# A helical minibinder against a Bacteroidota transcriptional repressor

The target was a transcriptional repressor from Bacteroidota, or possibly one domain of it: MSRRQTKSQTAILQLLKKEQVALSHDGITAKLEQEIDRVTIYRILNRFVEDGLAHRIVADDGRQYFAICPEECSHDHKAHDHLHFRCVSCDRVECVPGEVEYSLPAGYKVDNHNIILSGNCNDCSGK

The starting design was an 88-residue minibinder: SMEAEMARTKRGKKRHLRDIKKDFLEVLEKHPEDAQEFIEIQKEFFEIYYAQLKRKFPEEFAEEIKRMHDELMEEMQRILDEYKRRNQ

The target site had a helical face bearing Asp26, Arg38, Val39, Thr40, Tyr42 and Arg43, with Asp37 in an adjoining loop. Beside it lay strands carrying Arg56, Val58, Gly62, Arg63 and Gln64, joined by the acidic Asp60–Asp61 loop. The binder met this surface mainly with its first two helices.

All structures and binding effects described here were computed, and none was measured. A script made each candidate by swapping binder residues in the parent sequence, the best design up to that point, and the candidate was judged against that parent.

## The rim of the site and the strands

Swapping histidine 31 to asparagine made the modelled interaction stronger. In a binder loop, His31 had rested against the target's Asp37, whereas the smaller Asn31 only grazed it. Reduced contact does not readily explain the gain, but Asn31 entered the parent sequence.

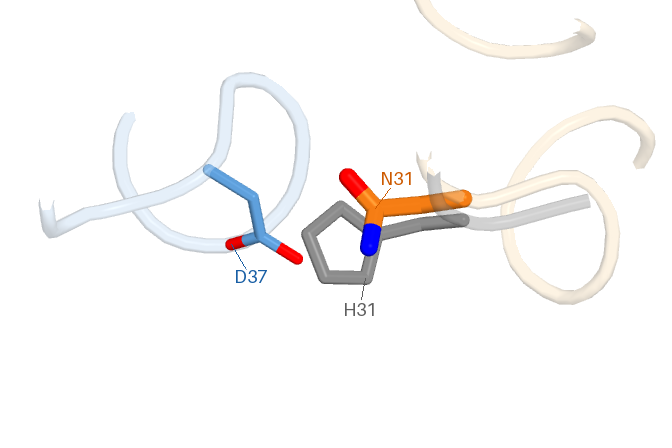
Histidine 31 to asparagine beside target Asp37, with the old side chain gray, the new one orange and target residues blue. These views use one predicted model apiece and draw its polar contacts as dashes; the text counts only contacts that most of the models share.

Tyrosine 49 to isoleucine, paired with glutamine 52 to methionine, came out far behind in the prediction. From the second helix, Tyr49 had lain across the target's Val58, Asp60, Asp61 and Gly62 and hydrogen-bonded to the Asp60 backbone, while Gln52 had leaned on Val58. The candidate could not be placed reliably. Losing the ring and hydroxyl was a plausible cause, though either swap could have contributed.

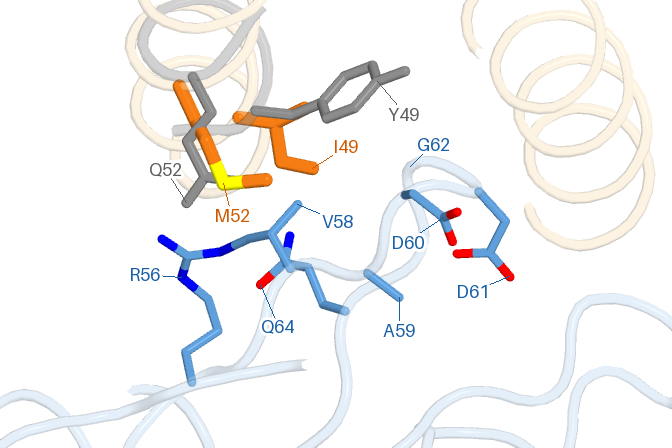
Tyrosine 49 to isoleucine and glutamine 52 to methionine, near target Val58, Asp60, Asp61 and Gly62.

With glutamine 42 changed to valine, the prediction stayed about level. Valine gave up the second helix's hydrogen bond to target Tyr42 and found no lasting partner, while binder Phe38 gained contact with target Arg38. The bond appeared dispensable, and the parent sequence stood.

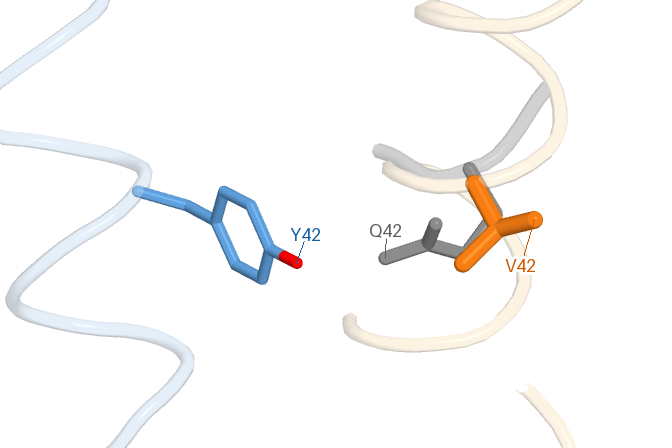
Glutamine 42 to valine, next to target Tyr42.

Lysine 56 to arginine was essentially a tie by the score. Further along the second helix, Lys56 had only brushed target Asp60, and Arg56 formed a salt bridge with it. Exposed charge pairs often earn little because water already solvates both partners, which may have applied here. The swap was not kept.

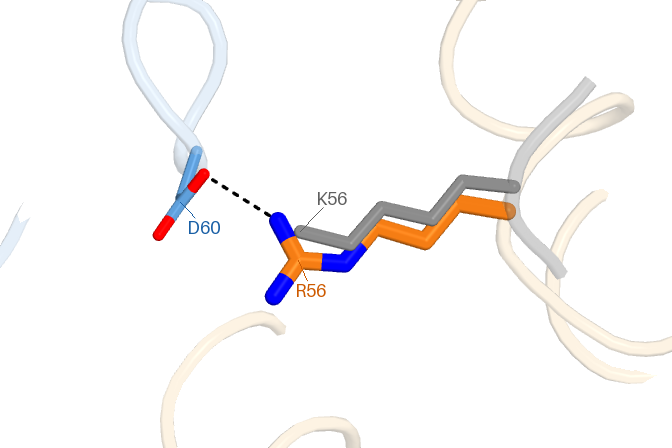
Lysine 56 to arginine, with target Asp60.

Arginine 8 to alanine also left the modelled interaction much the same. Arg8, early in the first helix, had hardly reached target Asp60, so removing it probably sacrificed little. The parent sequence kept its arginine.

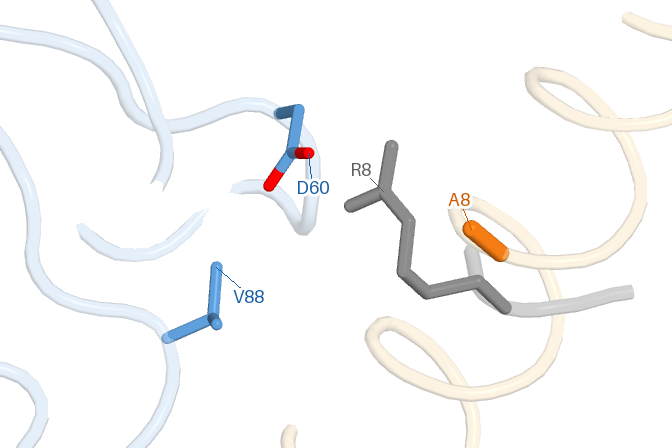
Arginine 8 to alanine, with target Asp60 and Val88.

The modelled interaction became far weaker when tyrosine 49 went to lysine, and no trustworthy binding arrangement emerged. A positive charge might seem suited to the target's Asp60 and Asp61, but a flexible lysine presumably could not replace the broad ring that had covered that loop and Val58.

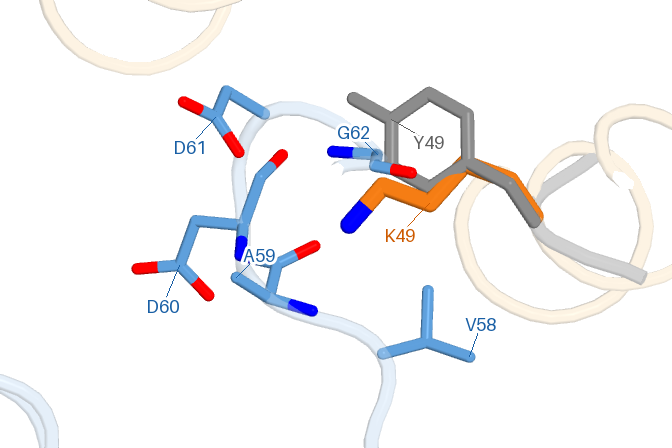
Tyrosine 49 to lysine, laid onto the earlier design's pose near target Val58, Asp60, Asp61 and Gly62.

A candidate combining histidine 16 to glycine with lysine 56 to aspartate was far inferior by the score. Its position on the target was uncertain. His16, in the first helix, had hydrogen-bonded to the backbone of target Asp61 and nestled against Gly62 and Arg63. Glycine removed that side chain and tends to loosen helices, while Asp56 could have repelled target Asp60. The two effects could not be separated.

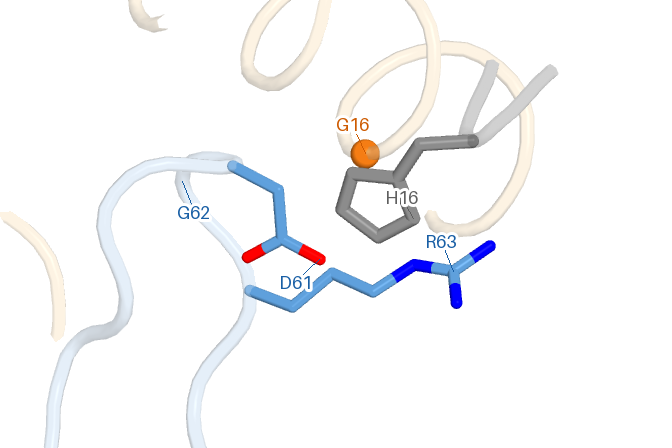
Histidine 16 to glycine, beside target Asp61, Gly62 and Arg63.

## The helical face and the acidic loops

Glutamate 37 to histidine came out behind in the prediction. In the second helix, Glu37 had touched target Val39 and formed a salt bridge with Arg43. His37 contacted both and hydrogen-bonded to Arg43, but a mostly neutral ring was probably a poorer partner for arginine than a carboxylate.

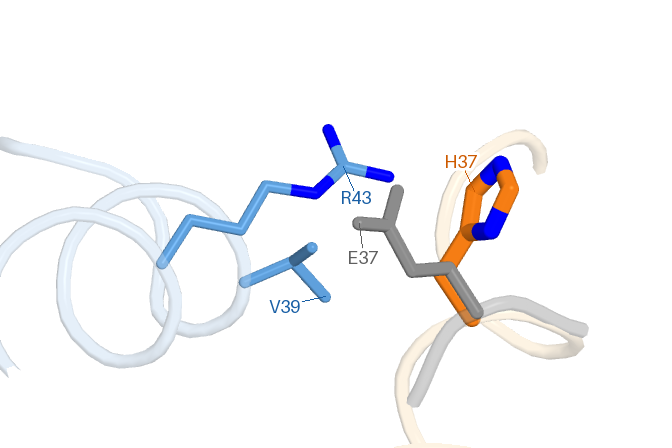
Glutamate 37 to histidine, facing target Val39 and Arg43.

Changing the neighboring phenylalanine 38 to methionine weakened the modelled interaction. The ring had sat against the target's Val39 and Tyr42, which methionine scarcely reached. This nonpolar patch seemed to need aromatic bulk as well as hydrophobicity.

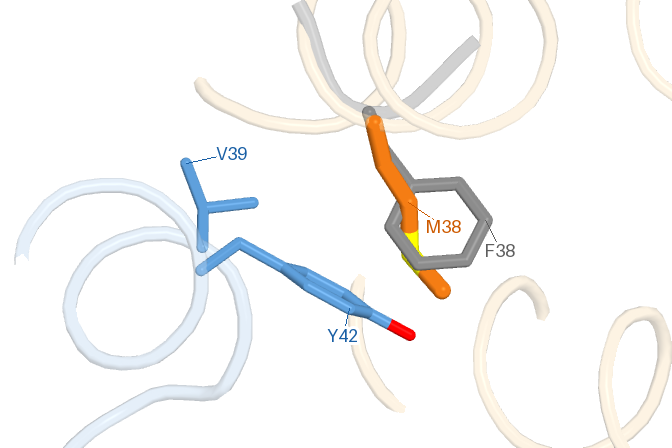
Phenylalanine 38 to methionine, against target Val39 and Tyr42.

Threonine 9 to histidine proved inferior by the score. Thr9, in the first helix, had only skimmed target Asp60, while His9 pressed against it and hydrogen-bonded to its backbone. These added contacts did not account for the decline.

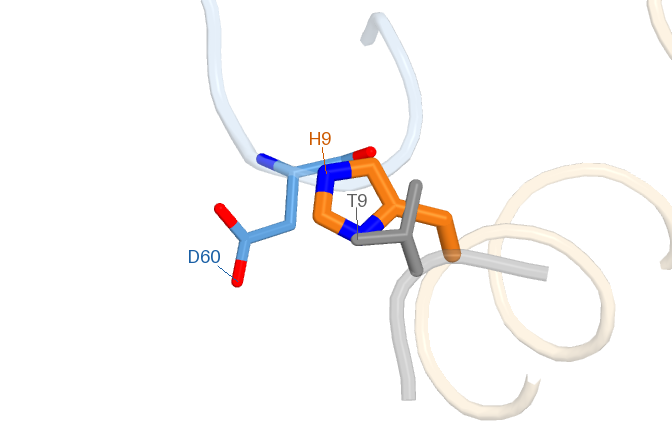
Threonine 9 to histidine, near target Asp60.

Swapping aspartate 34 to lysine strengthened the modelled interaction. Near the start of the second helix, Asp34 had paired with target Arg43 but sat close to the like charge of target Asp37. Lys34 gave up Arg43, formed a salt bridge with Asp37, hydrogen-bonded to Thr40 and kept contact with Val39. Turning repulsion into attraction likely drove the gain, especially as binder Glu37 still engaged Arg43. Lys34 joined the parent sequence.

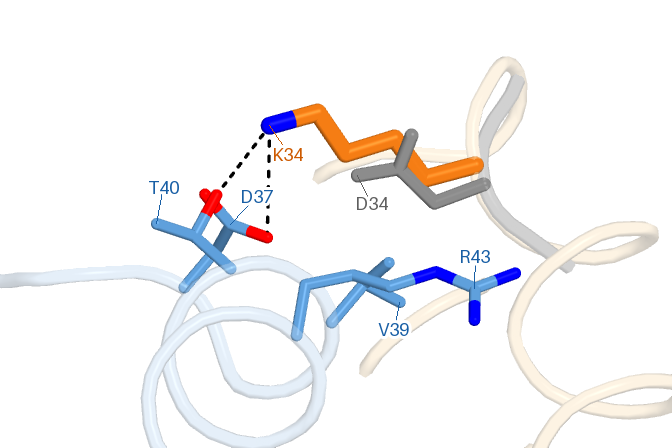
Aspartate 34 to lysine, among target Asp37, Val39, Thr40 and Arg43.

Aspartate 23 to proline, together with glutamate 26 to glycine, made little difference to the prediction. Both first-helix acids lost their salt bridges to target Arg38, although Pro23 still touched it. Repulsion between binder Asp23 and target Asp26 also disappeared, as did like-charge encounters involving binder Arg15, so losses and gains may have cancelled. Neither swap was kept.

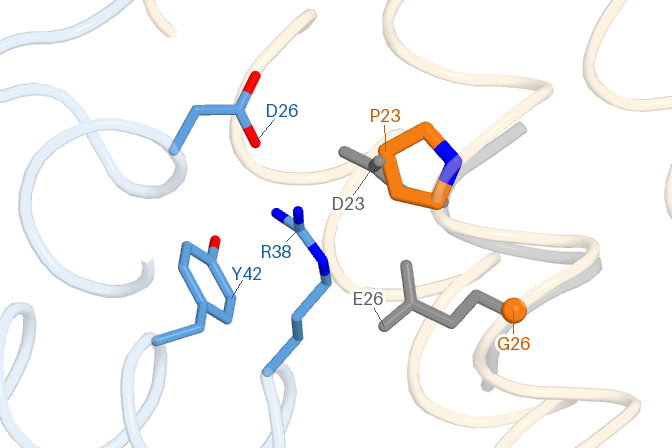
Aspartate 23 to proline and glutamate 26 to glycine, near target Asp26, Arg38 and Tyr42.

Tyrosine 49 to asparagine fell far behind in the prediction. Asn49 preserved the hydrogen bond to the backbone of target Asp60 and still touched Gly62, but lost the packing on Val58, Asp60 and Asp61. Binder Phe45 also lost its backbone hydrogen bond to target Gln64. Taken with the isoleucine and lysine candidates, this suggested that the ring's coverage mattered and the Asp60 bond alone was insufficient.

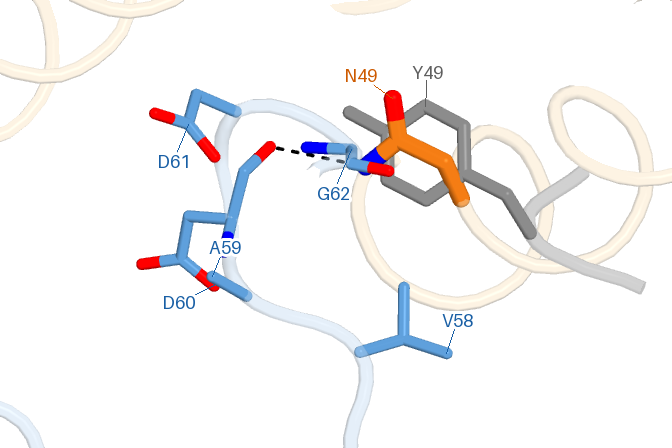
Tyrosine 49 to asparagine, near target Val58, Asp60, Asp61 and Gly62.

Shortening both glutamate 26 to aspartate and isoleucine 41 to valine left the modelled interaction about as strong as before. Binder Asp26 retained the salt bridge to target Arg38, and Val41, in the second helix, still met target Tyr42 and Arg43. Preserved chemistry probably explained the tie, and the parent sequence stayed.

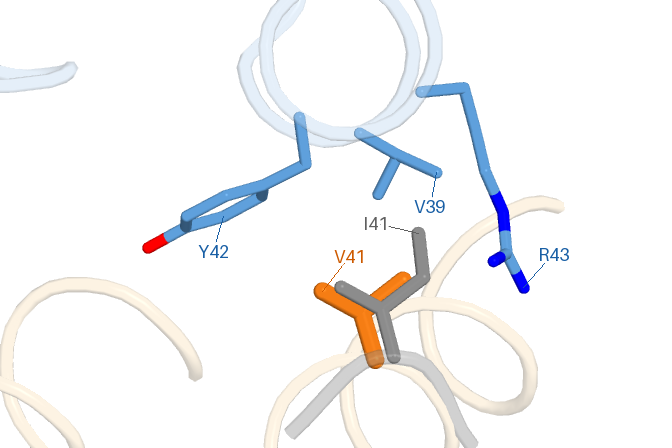
Isoleucine 41 to valine, with target Val39, Tyr42 and Arg43.

## Where the helical face meets the strands

Lysine 13 to phenylalanine, combined with phenylalanine 45 to asparagine, was superior by the score. Position 13, in the first helix, made only glancing contact with target Asp61 before and after. In the second helix, Asn45 shed the ring's contacts with target Tyr42 and Phe66 but still touched Gln64 and kept the backbone hydrogen bond to it. Binder His16 shifted its hydrogen bond from the backbone of target Asp61 to that of Gly62, and binder Arg15 no longer lay close to target Arg63 and Arg86. The binder may have settled more comfortably, but neither swap could be credited alone. Both passed into the parent sequence.

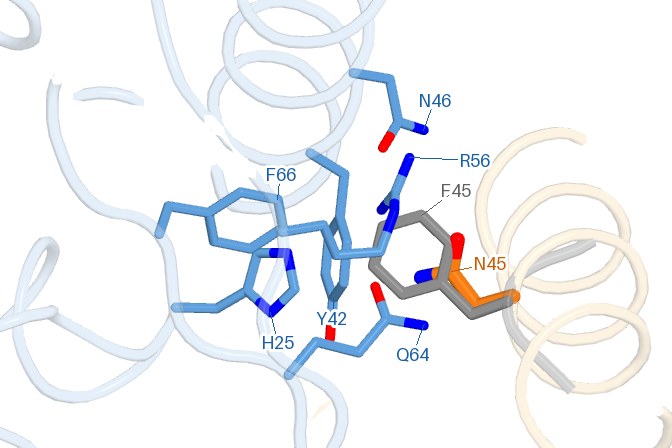
Phenylalanine 45 to asparagine, among target Tyr42, Gln64 and Phe66.

The modelled interaction got weaker with lysine 34 to histidine plus asparagine 45 to leucine. His34 reduced the salt bridge with target Asp37 to a hydrogen bond and lost the bond to Thr40. Leu45 kept the Gln64 contacts and reached target Tyr42. The missing positive charge fitted the earlier result at position 34, although returning a nonpolar residue to position 45 might also have hurt.

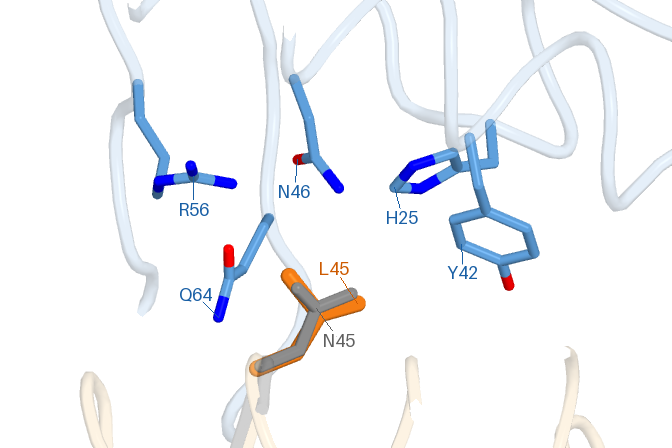
Asparagine 45 to leucine, near target Tyr42 and Gln64.

Glutamate 37 to aspartate came out roughly even in the prediction and was not adopted. The shorter acid packed less against target Arg43 but kept the salt bridge and the Val39 contact. Set beside the histidine result, this implied that charge mattered more than length.

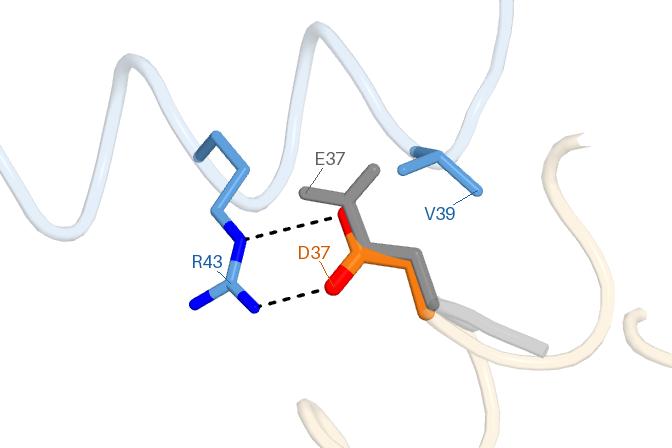
Glutamate 37 to aspartate, facing target Val39 and Arg43.

Phenylalanine 13 to asparagine was comparable by the score, so the parent sequence remained. Asn13 gained a hydrogen bond to the backbone of target Asp61, and binder His16 moved its bond back there from Gly62. Binder Lys56 paired with target Asp60, while binder Glu5 came unfavorably close to it. The earlier gain apparently did not require a ring at position 13.

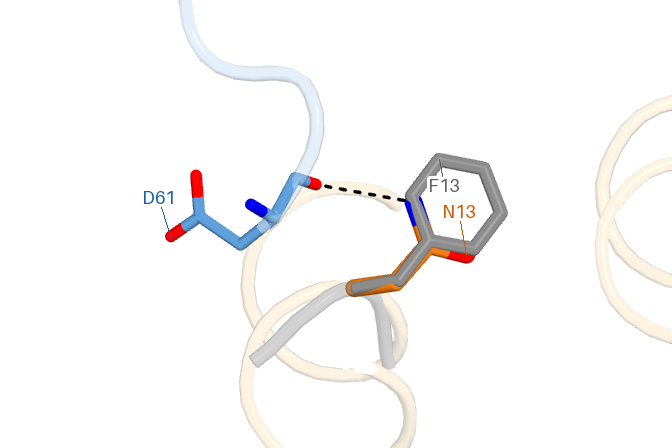
Phenylalanine 13 to asparagine, beside target Asp61.

## The whole interface

The best design overall carried Phe13, Asn31, Lys34 and Asn45. It came out far ahead of the starting design in the prediction, with a confidently modelled interface.

Its sequence was: SMEAEMARTKRGFKRHLRDIKKDFLEVLEKNPEKAQEFIEIQKENFEIYYAQLKRKFPEEFAEEIKRMHDELMEEMQRILDEYKRRNQ

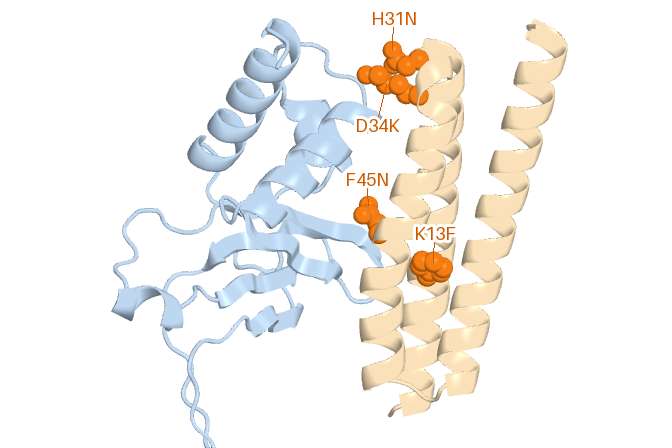
The final complex, with the target pale blue, the binder pale orange and side chains that differ from the start as orange spheres.

The predictions favored two aromatic anchors on the binder: Tyr49 across the target's Val58 and acidic loop, and Phe38 against its Val39 and Tyr42. Between them, they favored matched charges, with lysine at binder position 34 for target Asp37 and either acid at binder position 37 for target Arg43. Binder His16 against target Gly62 and Arg63 looked worth preserving, though it was never changed alone. Position 45 could hold target Gln64 through a backbone hydrogen bond without a large side chain, and asparagine was preferred to histidine at position 31.

The binder's Arg8, Gln42 and acids facing target Arg38 appeared more tolerant of change, and extra bonds to the target's Asp60–Asp61 loop brought no predicted benefit. The calculations argued against histidine at binder position 9, a negative charge at 34, a neutral residue at 37 and, above all, giving up the ring at 38 or 49.